# Fitting an antibody Fv to the strands of an MmpS family protein

How do you cover exposed aliphatic and aromatic side chains when charged and polar groups sit right beside them? Burying the first kind is generally favorable, while burying the second costs hydration unless the binder offers a partner. That is the problem at this largely β-strand site on the MmpS family transport accessory protein of Mycolicibacterium goodii.

Target sequence: MVAYKLYANRDWTVTFEVTGTGTSATIRYWAAEDGGNIFRDDSAALPWAREITLSGSQNAFVLDAFPATEDDTVTCSATVNGQVIVTKTASPGKQVVCLGVNPDARK

Starting Fv: VH: QVQLQQPGAEVVKPGASVRLSCKASGYTFTDYDINWVKQRPGQGLEWIGNIYPGSGDTNHNEKFKSKATLTADTSSSTAYMQLSSLTSDDSAVYYCARDLSGTRFLAYWGQGTTLTVSS VL: DVQMTQSPASLSVSVGETVTITCRASENLGIFLAWYQQKQGKSPQLLVYAVLLLVAGVPSRFSGSGSGTQYSLKINSLQSEDFGSYYCQHWNRTSITFGSGTKLEIK

A model of the two together, with the target as the first chain:
């Protein structure tokens, strides 16, 4: 039982990616790695990628992106343990949101 | 189109038990939690608990641990909540709701079942 | 257990006014905070999740904000369809807690 509980509550990683038709985007994500605060970069260069370590107590991830211009599109994706959890592309000029949970937390 | 179907009303006597149902459609039933929420007339929302039909795992609001039993039938895509030892305090609308993307933000709601506990 | 108190408990306003509803928590909620709208005789509907993200189709006159122990829902230029009750909600790995509620009535 102890080993099972430690296994289920382990820190975990998610790989975030943002791509798009423009050269930059506003990118935000929420992770305990940054002290539990929102990460924000208003001029993140595209393509953008980051591997984030999340606490076992934080079973969810949220990533969003805004294109720099109303004509540009952005695509976000999130991968956990080699498994793509979500990939989304927004309409031109619109925000994209990638939301999900650690798939291993349900095992 | 995610849908959660609940019977509109149930009338039961004090001391009895009742089993409320929530039939899911439009998604893979075993992949998402079903949550149950109580609302007494003119009152706010109270979370009762949830079930993950893929494993049968449950969580309960401590207040409802002995009152509510949560189950799921994967063959019929139906979640159930049994309420025991009914009193007038159990008269309420009971909603089932499904999560958003595995989180506990409740994106999809049934229409609710109005339970009346009456002598 | 997290305690959540909303203010005001009720409010009478006219169409076109701006409304702010506040949710105060007994502990830091991080991003695990949502807002729901419930119209008379209807089921609740998710409006805002992760503090500030609007559900698809929700009008931009709605906005969420906050951090730590205090969060707000703002409705600019109120419309007749916006009257009803509003609830904040917090969640963690094992539980969900709803706020006390705010009833928004036409003046």
């Amino acid at each position: 039982m102890v080993a099972y509980k430690l296994y289920a509550n382990r820190d975990w990683t998610v790989t975030f990616e943002v791509t798009g038709t423009g050269t930059s985007a506003t990118i935000r994500y929420w992770a305990a790695e940054d002290g539990g605060n929102i990460f924000r970069d208003d001029s993140a260069a595209l393509p953008w990628a980051r591997e984030i370590t999340l606490s076992g107590s934080q079973n969810a991830f949220v990533l969003d992106a805004f294109p720099a211009t109303e004509d540009d599109t952005v695509t976000c994706s999130a991968t956990v343990n080699g498994q793509v959890i979500v990939t989304k592309t927004a309409s031109p000029g619109k925000q994209v949101v990638c939301l999900g949970v650690n798939p291993d937390a349900r095992k | 189109q995610v849908q959660l179907q609940q019977p509109g009303a149930e009338v039961v006597k004090p001391g009895a038990s009742v089993r409320l149902s929530c039939k899911a459609s439009g998604y893979t039933f075993t992949d998402y939690d079903i949550n149950w929420v109580k609302q007494r007339p003119g009152q706010g929302l109270e979370w009762i608990g949830n079930i993950y039909p893929g494993s049968g795992d449950t969580n309960h609001n401590e207040k409802f641990k002995s009152k509510a039993t949560l189950t799921a039938d994967t063959s019929s895509s139906t979640a159930y909540m049994q309420l025991s030892s009914l009193t007038s305090d159990d008269s309420a609308v009971y909603y089932c709701a499904r999560d958003l993307s595995g989180t506990r933000f409740l994106a999809y709601w049934g229409q609710g079942t109005t339970l009346t506990v009456s002598s | 257990d997290v305690q959540m108190t909303q203010s005001p408990a009720s409010l009478s306003v006219s169409v076109g006014e701006t409304v702010t509803i506040t949710c105060r928590a007994s502990e830091n909620l991080g991003i695990f905070l949502a807002w729901y709208q419930q119209k008379q005789g209807k089921s609740p509907q998710l409006l805002v999740y992760a503090v500030l993200l609007l559900v698809a189709g929700v009008p931009s006159r709605f906005s969420g904000s906050g951090s730590g122990t205090q969060y707000s829902l703002k409705i600019n230029s109120l419309q007749s369809e916006d009257f009803g009750s509003y609830y904040c909600q917090h969640w963690n790995r094992t539980s969900i807690t709803f706020g006390s509620g705010t009833k928004l009535e036409i003046k």

Every structure here is a prediction, and every effect on binding is judged computationally from it rather than measured. Numbering is sequential along each chain. Binder residues are marked heavy or light, and the rest belong to the target. Each mutant is built from and compared with the incumbent, the best design so far.

## Light L52->Y + light R93->E

This mutant is predicted to bind much more tightly than the start. In CDR-L2, light L52 rests on target W30, whereas the tyrosine reaches R28 and I38 and hydrogen-bonds to D64. Light L53 also meets D64. In CDR-L3, light E93 only grazes N59, which the arginine lay against, and heavy G102 loses its backbone hydrogen bond to R106.

A ring with a hydroxyl plausibly suits this mixed patch, though neither swap is tested alone. Both carry forward.

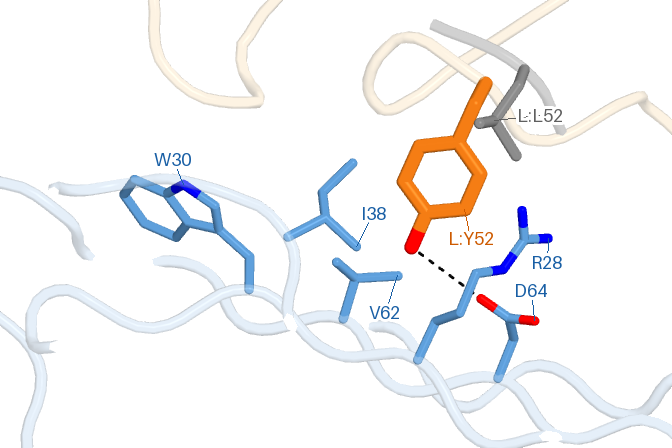
Light L52->Y, with the old side chain gray, the new one orange, and target R28, W30, I38, V62 and D64 blue. Throughout, dashed lines are the polar contacts of just the one model drawn; only those that persist from model to model count as bonds in the text.

## Heavy S101->D + heavy G102->N + light I31->M

These swaps are predicted to be advantageous. In CDR-H3, heavy D101 keeps serine's contact with target L99 and adds a salt bridge to K88, while heavy N102 settles against V101, which glycine only brushed. In CDR-L1, light M31 extends isoleucine's coverage of W30 and V62 to A60 and F61. Light A50 and light V51 pick up V62 and W30, respectively.

Charge pairing and a flexible hydrophobic side chain may both contribute. This becomes the incumbent.

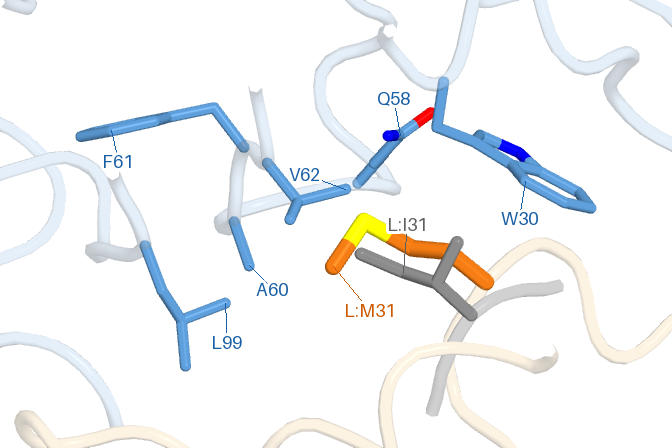
Light I31->M beside target W30, A60, F61 and V62.

## Heavy D33->H + heavy N102->T + heavy T103->G + light Y49->R

Much weaker binding is predicted, so the incumbent stays. Glycine at heavy 103 gives up target L99, and arginine at framework position light 49 scarcely reaches V97 and L99, which tyrosine covered. Heavy 102 moves from V101 to L99, while heavy 33 has no stable contact either way.

The pose shifts: CDR-L2 gains contacts, but heavy L100 and heavy D101 leave L99 and the K88 salt bridge breaks. Uncovering the hydrophobic patch and putting a charge beside it is a likely cost.

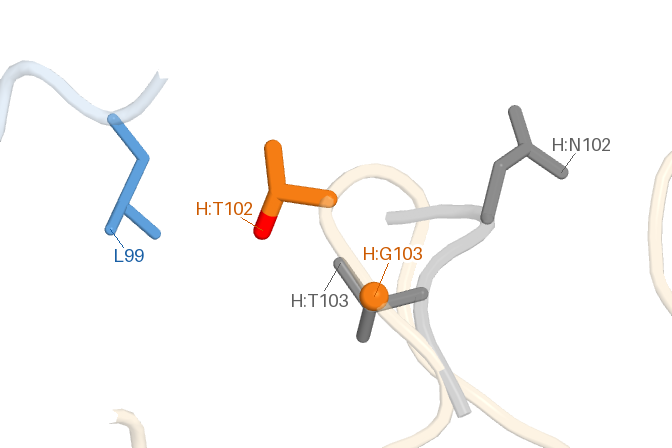
Heavy N102->T + heavy T103->G near target L99, with the old binder overlaid on the new pose.

## Heavy Y52->F + heavy N59->Y + heavy F105->Y + light L53->F

This combination is predicted to be very damaging and is dropped. Light L53 lies against target D64 and V97. The phenylalanine keeps D64 but trades V97 for R28, Y29, W30, I38 and V62, in a different pose. Heavy 105 stays on L99, and neither CDR-H2 position holds a contact before or after.

The ring may be too bulky for the incumbent's arrangement, and touching more target residues need not mean a better fit.

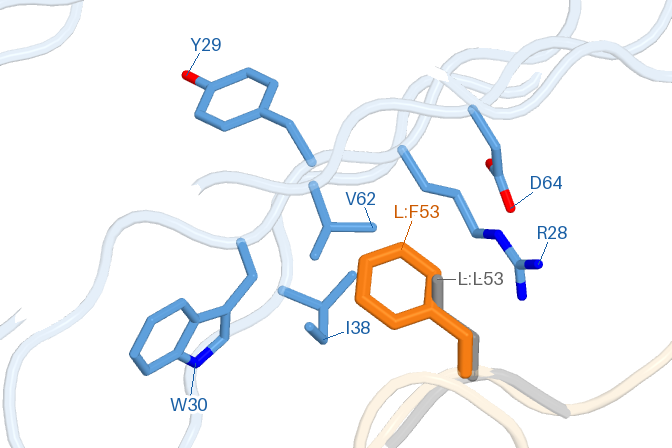
Light L53->F among target R28, Y29, W30, I38, V62 and D64, with the old binder overlaid on the new pose.

## Heavy D57->S + heavy T103->S + light L53->Y + light T94->S

The mutant is predicted to bind far more weakly and is set aside. Light Y53 keeps leucine's partners, adds target V62 and Q95, and hydrogen-bonds to D64. Heavy S103 retains L99, heavy S57 just reaches K107, and light 94 remains unengaged.

However, the pose shifts. Heavy N102 gains R106, but heavy L100 leaves L99 and light M31 loses A60 and F61. A ring at light 53 may again buy local contacts at the expense of the wider fit.

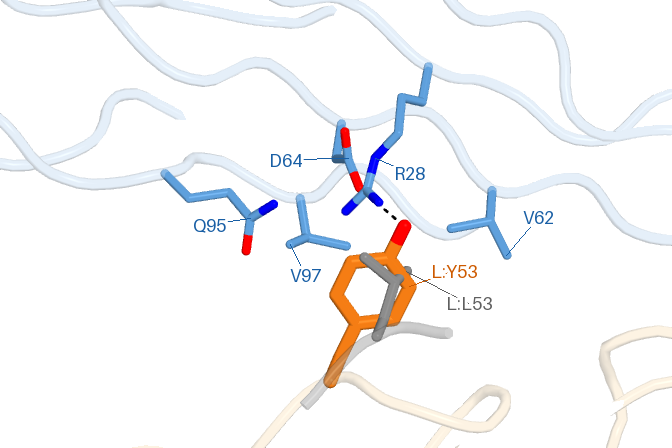
Light L53->Y with target R28, V62, D64, Q95 and V97.

## Heavy D99->S + heavy R104->L

The pair is predicted to be strongly harmful and is not kept. Neither original CDR-H3 residue holds a target contact, and of the replacements only heavy L104 brushes the target, at V2. Yet the pose shifts, taking heavy L100 and heavy D101 off L99 and light A50 off V62. New contacts from light Y52 and light E93 do not compensate.

The original charged residues may help shape the loop, but their direct contacts cannot explain the loss.

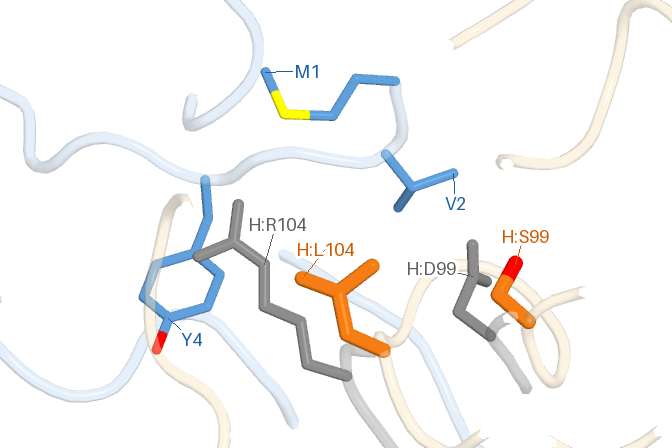
Heavy R104->L + heavy D99->S with target M1, V2 and Y4.

## Heavy D57->N + heavy R104->N

Together these are predicted to be harmless, with no clear gain, so the incumbent stands. Both positions go from no lasting contact to a glancing one with target K107. Arginine at heavy 104 therefore looks dispensable, which points to the leucine or the loss of heavy D99 in the previous mutant.

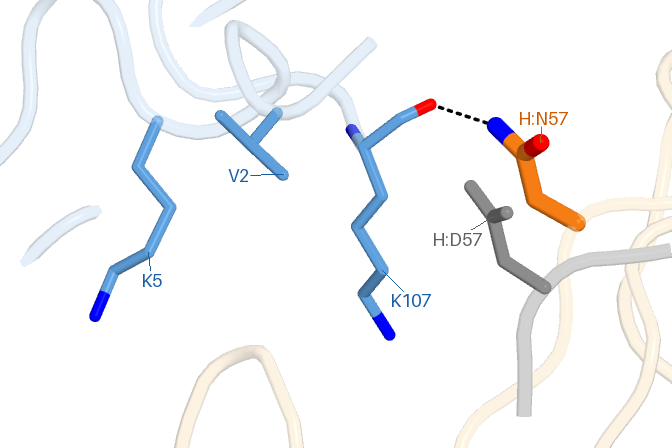
Heavy D57->N near target V2, K5 and K107.

## Heavy N102->D + light N28->F + light L53->D

Predicted binding is far weaker, and the swaps are discarded. In the incumbent, heavy N102 meets target V101, light L53 meets D64 and V97, and light N28 has no regular partner. The mutant cannot be placed reliably, so its contacts are unknown. Repulsion between light D53 and target D64 is a reasonable guess, but no more.

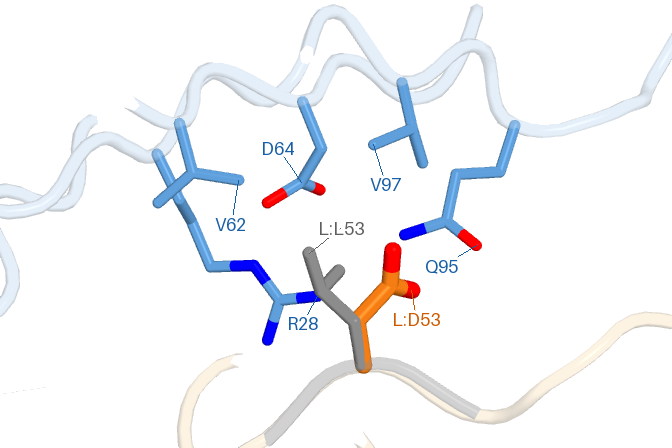
Light L53->D overlaid on the earlier design's pose, beside target R28, V62, D64, Q95 and V97.

## Heavy Y52->I + light E93->F

These swaps are predicted to be tolerated, without displacing the incumbent. Light E93 by now hydrogen-bonds to target N59. Phenylalanine replaces that bond with packing against N59, V101, A105 and K107, while light W91 loses A60. Heavy 52 stays out of steady contact. The gains and losses may roughly cancel.

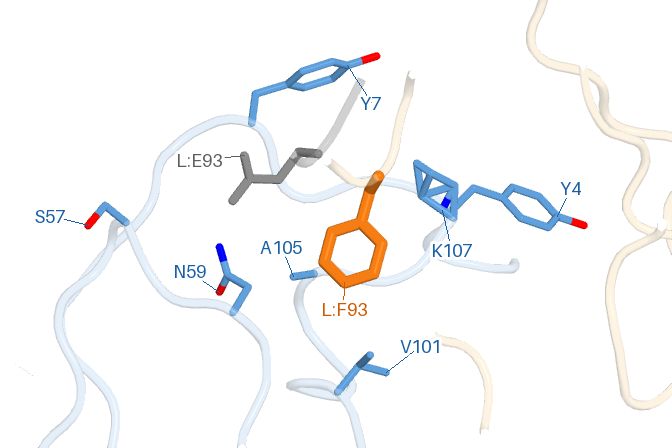
Light E93->F among target N59, V101, A105 and K107.

## Heavy N102->G + heavy F105->L

This mutant is predicted to bind more weakly and is not adopted. At heavy 102, firm contact with target V101 fades to a faint touch on V101 and R106. At heavy 105, leucine hardly reaches L99, where the ring rested. Heavy D101 also loses L99, and light A50 loses V62. The smaller side chains probably leave this hydrophobic surface underfilled.

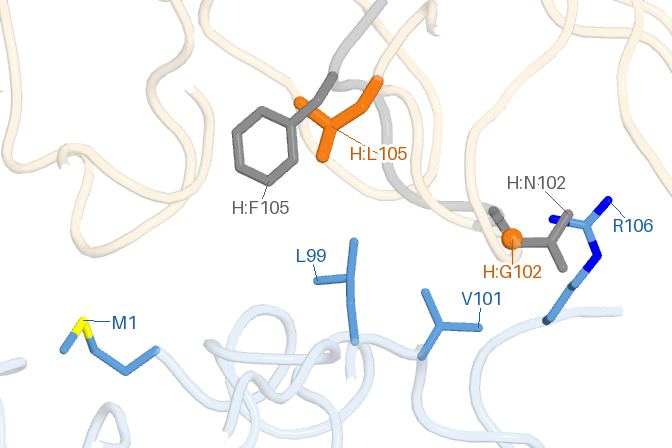
Heavy N102->G + heavy F105->L with target M1, L99, V101 and R106.

## Heavy S55->R + light E93->M

Predicted binding is essentially unchanged, and the incumbent remains. Light M93 exchanges glutamate's hydrogen bond to target N59 for packing against N59, V101 and A105. Heavy R55 skims R106 and K107, where serine had no stable partner. Light 93 seems to accept either polar or nonpolar chemistry.

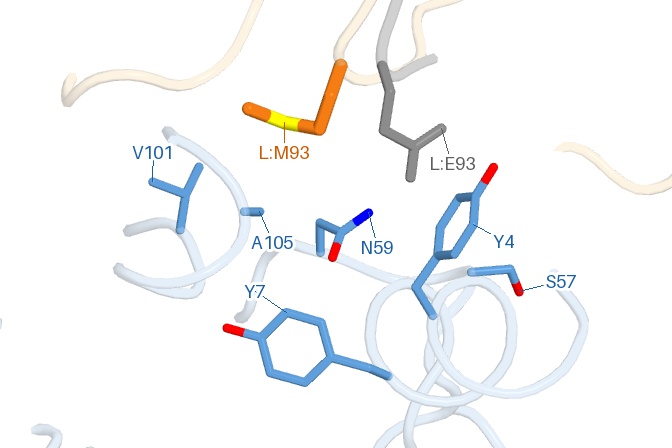
Light E93->M beside target N59, V101 and A105.

## Heavy R104->N + light M31->I

The pair is predicted to be severely damaging and is rejected. Light I31 keeps methionine's partners and adds target L99, while heavy 104 remains unengaged. But the pose shifts: CDR-L2 gains contacts at V62 and D64, heavy L100 and heavy D101 leave L99, and light F32 leaves Q58.

Heavy R104->N is tolerated alongside heavy D57->N, so suspicion falls on the stiffer, β-branched isoleucine, although this mutant does not isolate it.

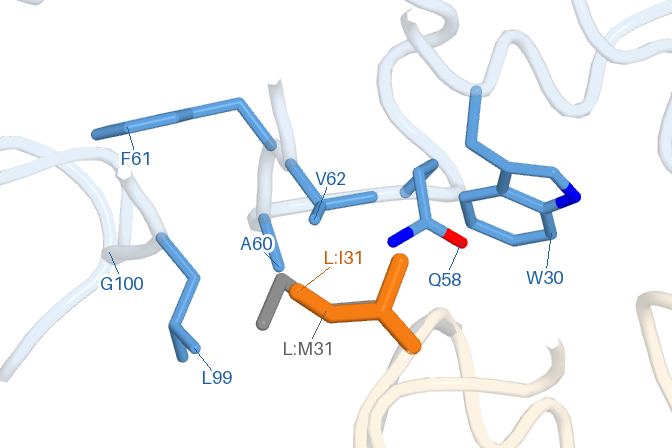
Light M31->I near target W30, A60, F61, V62 and L99, with the old binder overlaid on the new pose.

## Heavy S55->A + heavy D101->S + heavy F105->L + light L53->F

This set is predicted to be very harmful, leaving the incumbent in place. Heavy 101 exchanges its K88 salt bridge and L99 contact for backbone-mediated hydrogen bonds with target K88 and V97. Heavy 105 loses L99, and heavy 55 remains unengaged.

Light F53 again abandons V97 for the region around W30, and again the pose differs. That recurrence implicates the ring, though the CDR-H3 losses could matter too.

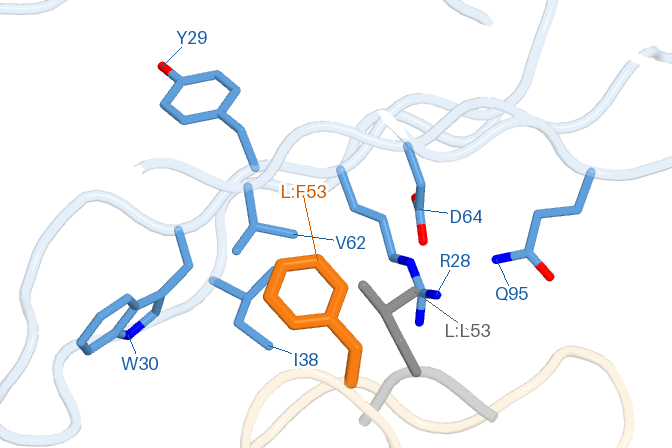
Light L53->F with target R28, Y29, W30, I38, V62 and D64.

## Heavy Y52->F + heavy T103->L + light T94->K

The mutant is predicted to bind much more weakly and goes no further. Heavy L103 adds target V101 to threonine's L99 contact, while the other swapped positions have no steady partners before or after. Heavy D101 and heavy F105 lose L99 and light A50 loses V62, despite gains by light Y52 and light L53. Leucine may crowd its loop neighbors off the patch they share.

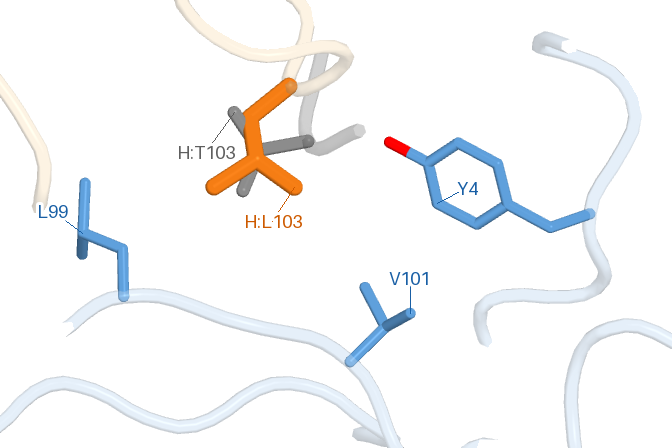
Heavy T103->L beside target Y4, L99 and V101.

## Heavy Y52->H + heavy D57->N + heavy R104->G + light F32->N

Tighter binding is predicted, and this becomes the incumbent. In CDR-L1, light F32 lies against target Q58 and A60. The asparagine instead hydrogen-bonds to N59, which light W91 now also contacts. None of the swapped heavy positions holds a contact before or after.

A small amide plausibly suits this polar target loop, but indirect effects, such as glycine reshaping CDR-H3, cannot be excluded.

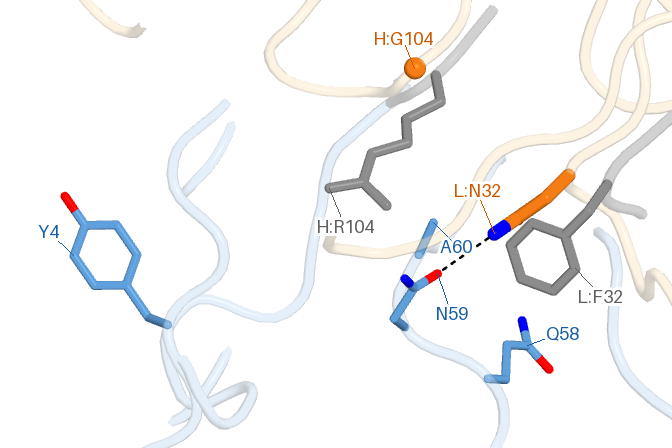
Light F32->N + heavy R104->G with target Y4, Q58, N59 and A60.

## The resulting design

That last incumbent is the best overall, with a confidently modelled interface, and is predicted to bind much more tightly than the start. Its heavy chain carries Y52->H + D57->N + S101->D + G102->N + R104->G, and its light chain I31->M + F32->N + L52->Y + R93->E.

Final Fv: VH: QVQLQQPGAEVVKPGASVRLSCKASGYTFTDYDINWVKQRPGQGLEWIGNIHPGSGNTNHNEKFKSKATLTADTSSSTAYMQLSSLTSDDSAVYYCARDLDNTGFLAYWGQGTTLTVSS VL: DVQMTQSPASLSVSVGETVTITCRASENLGMNLAWYQQKQGKSPQLLVYAVYLLVAGVPSRFSGSGSGTQYSLKINSLQSEDFGSYYCQHWNETSITFGSGTKLEIK

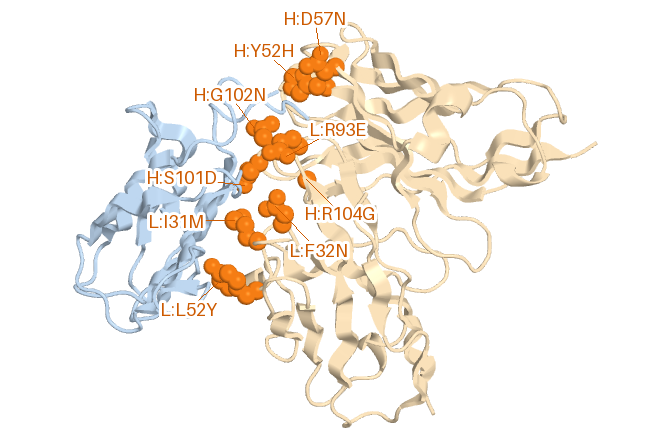
The whole final complex, with the target pale blue, the binder pale orange, and side chains that differ from the start as orange spheres.

## What this target wants

The predictions favor keeping target L99 surrounded by heavy L100, a compact heavy T103, aromatic heavy F105 and light Y49, and an acidic heavy D101 that also pairs with K88. Around W30 and V62, they favor flexible light M31, small nonpolar light A50 and light V51, and tyrosine at light 52. Leucine at light 53 spans D64 and V97. Near N59, they favor an amide at light 32 alongside light W91, while light 93 accepts glutamate, phenylalanine or methionine.

With the caveat that swaps always come in groups, the predictions argue against rings or an acid at light 53, arginine at light 49, isoleucine at light 31, resizing heavy 103, shrinking heavy 105, and possibly replacing heavy D99. Above all, they disfavor extra contacts gained while CDR-H3 slips off L99.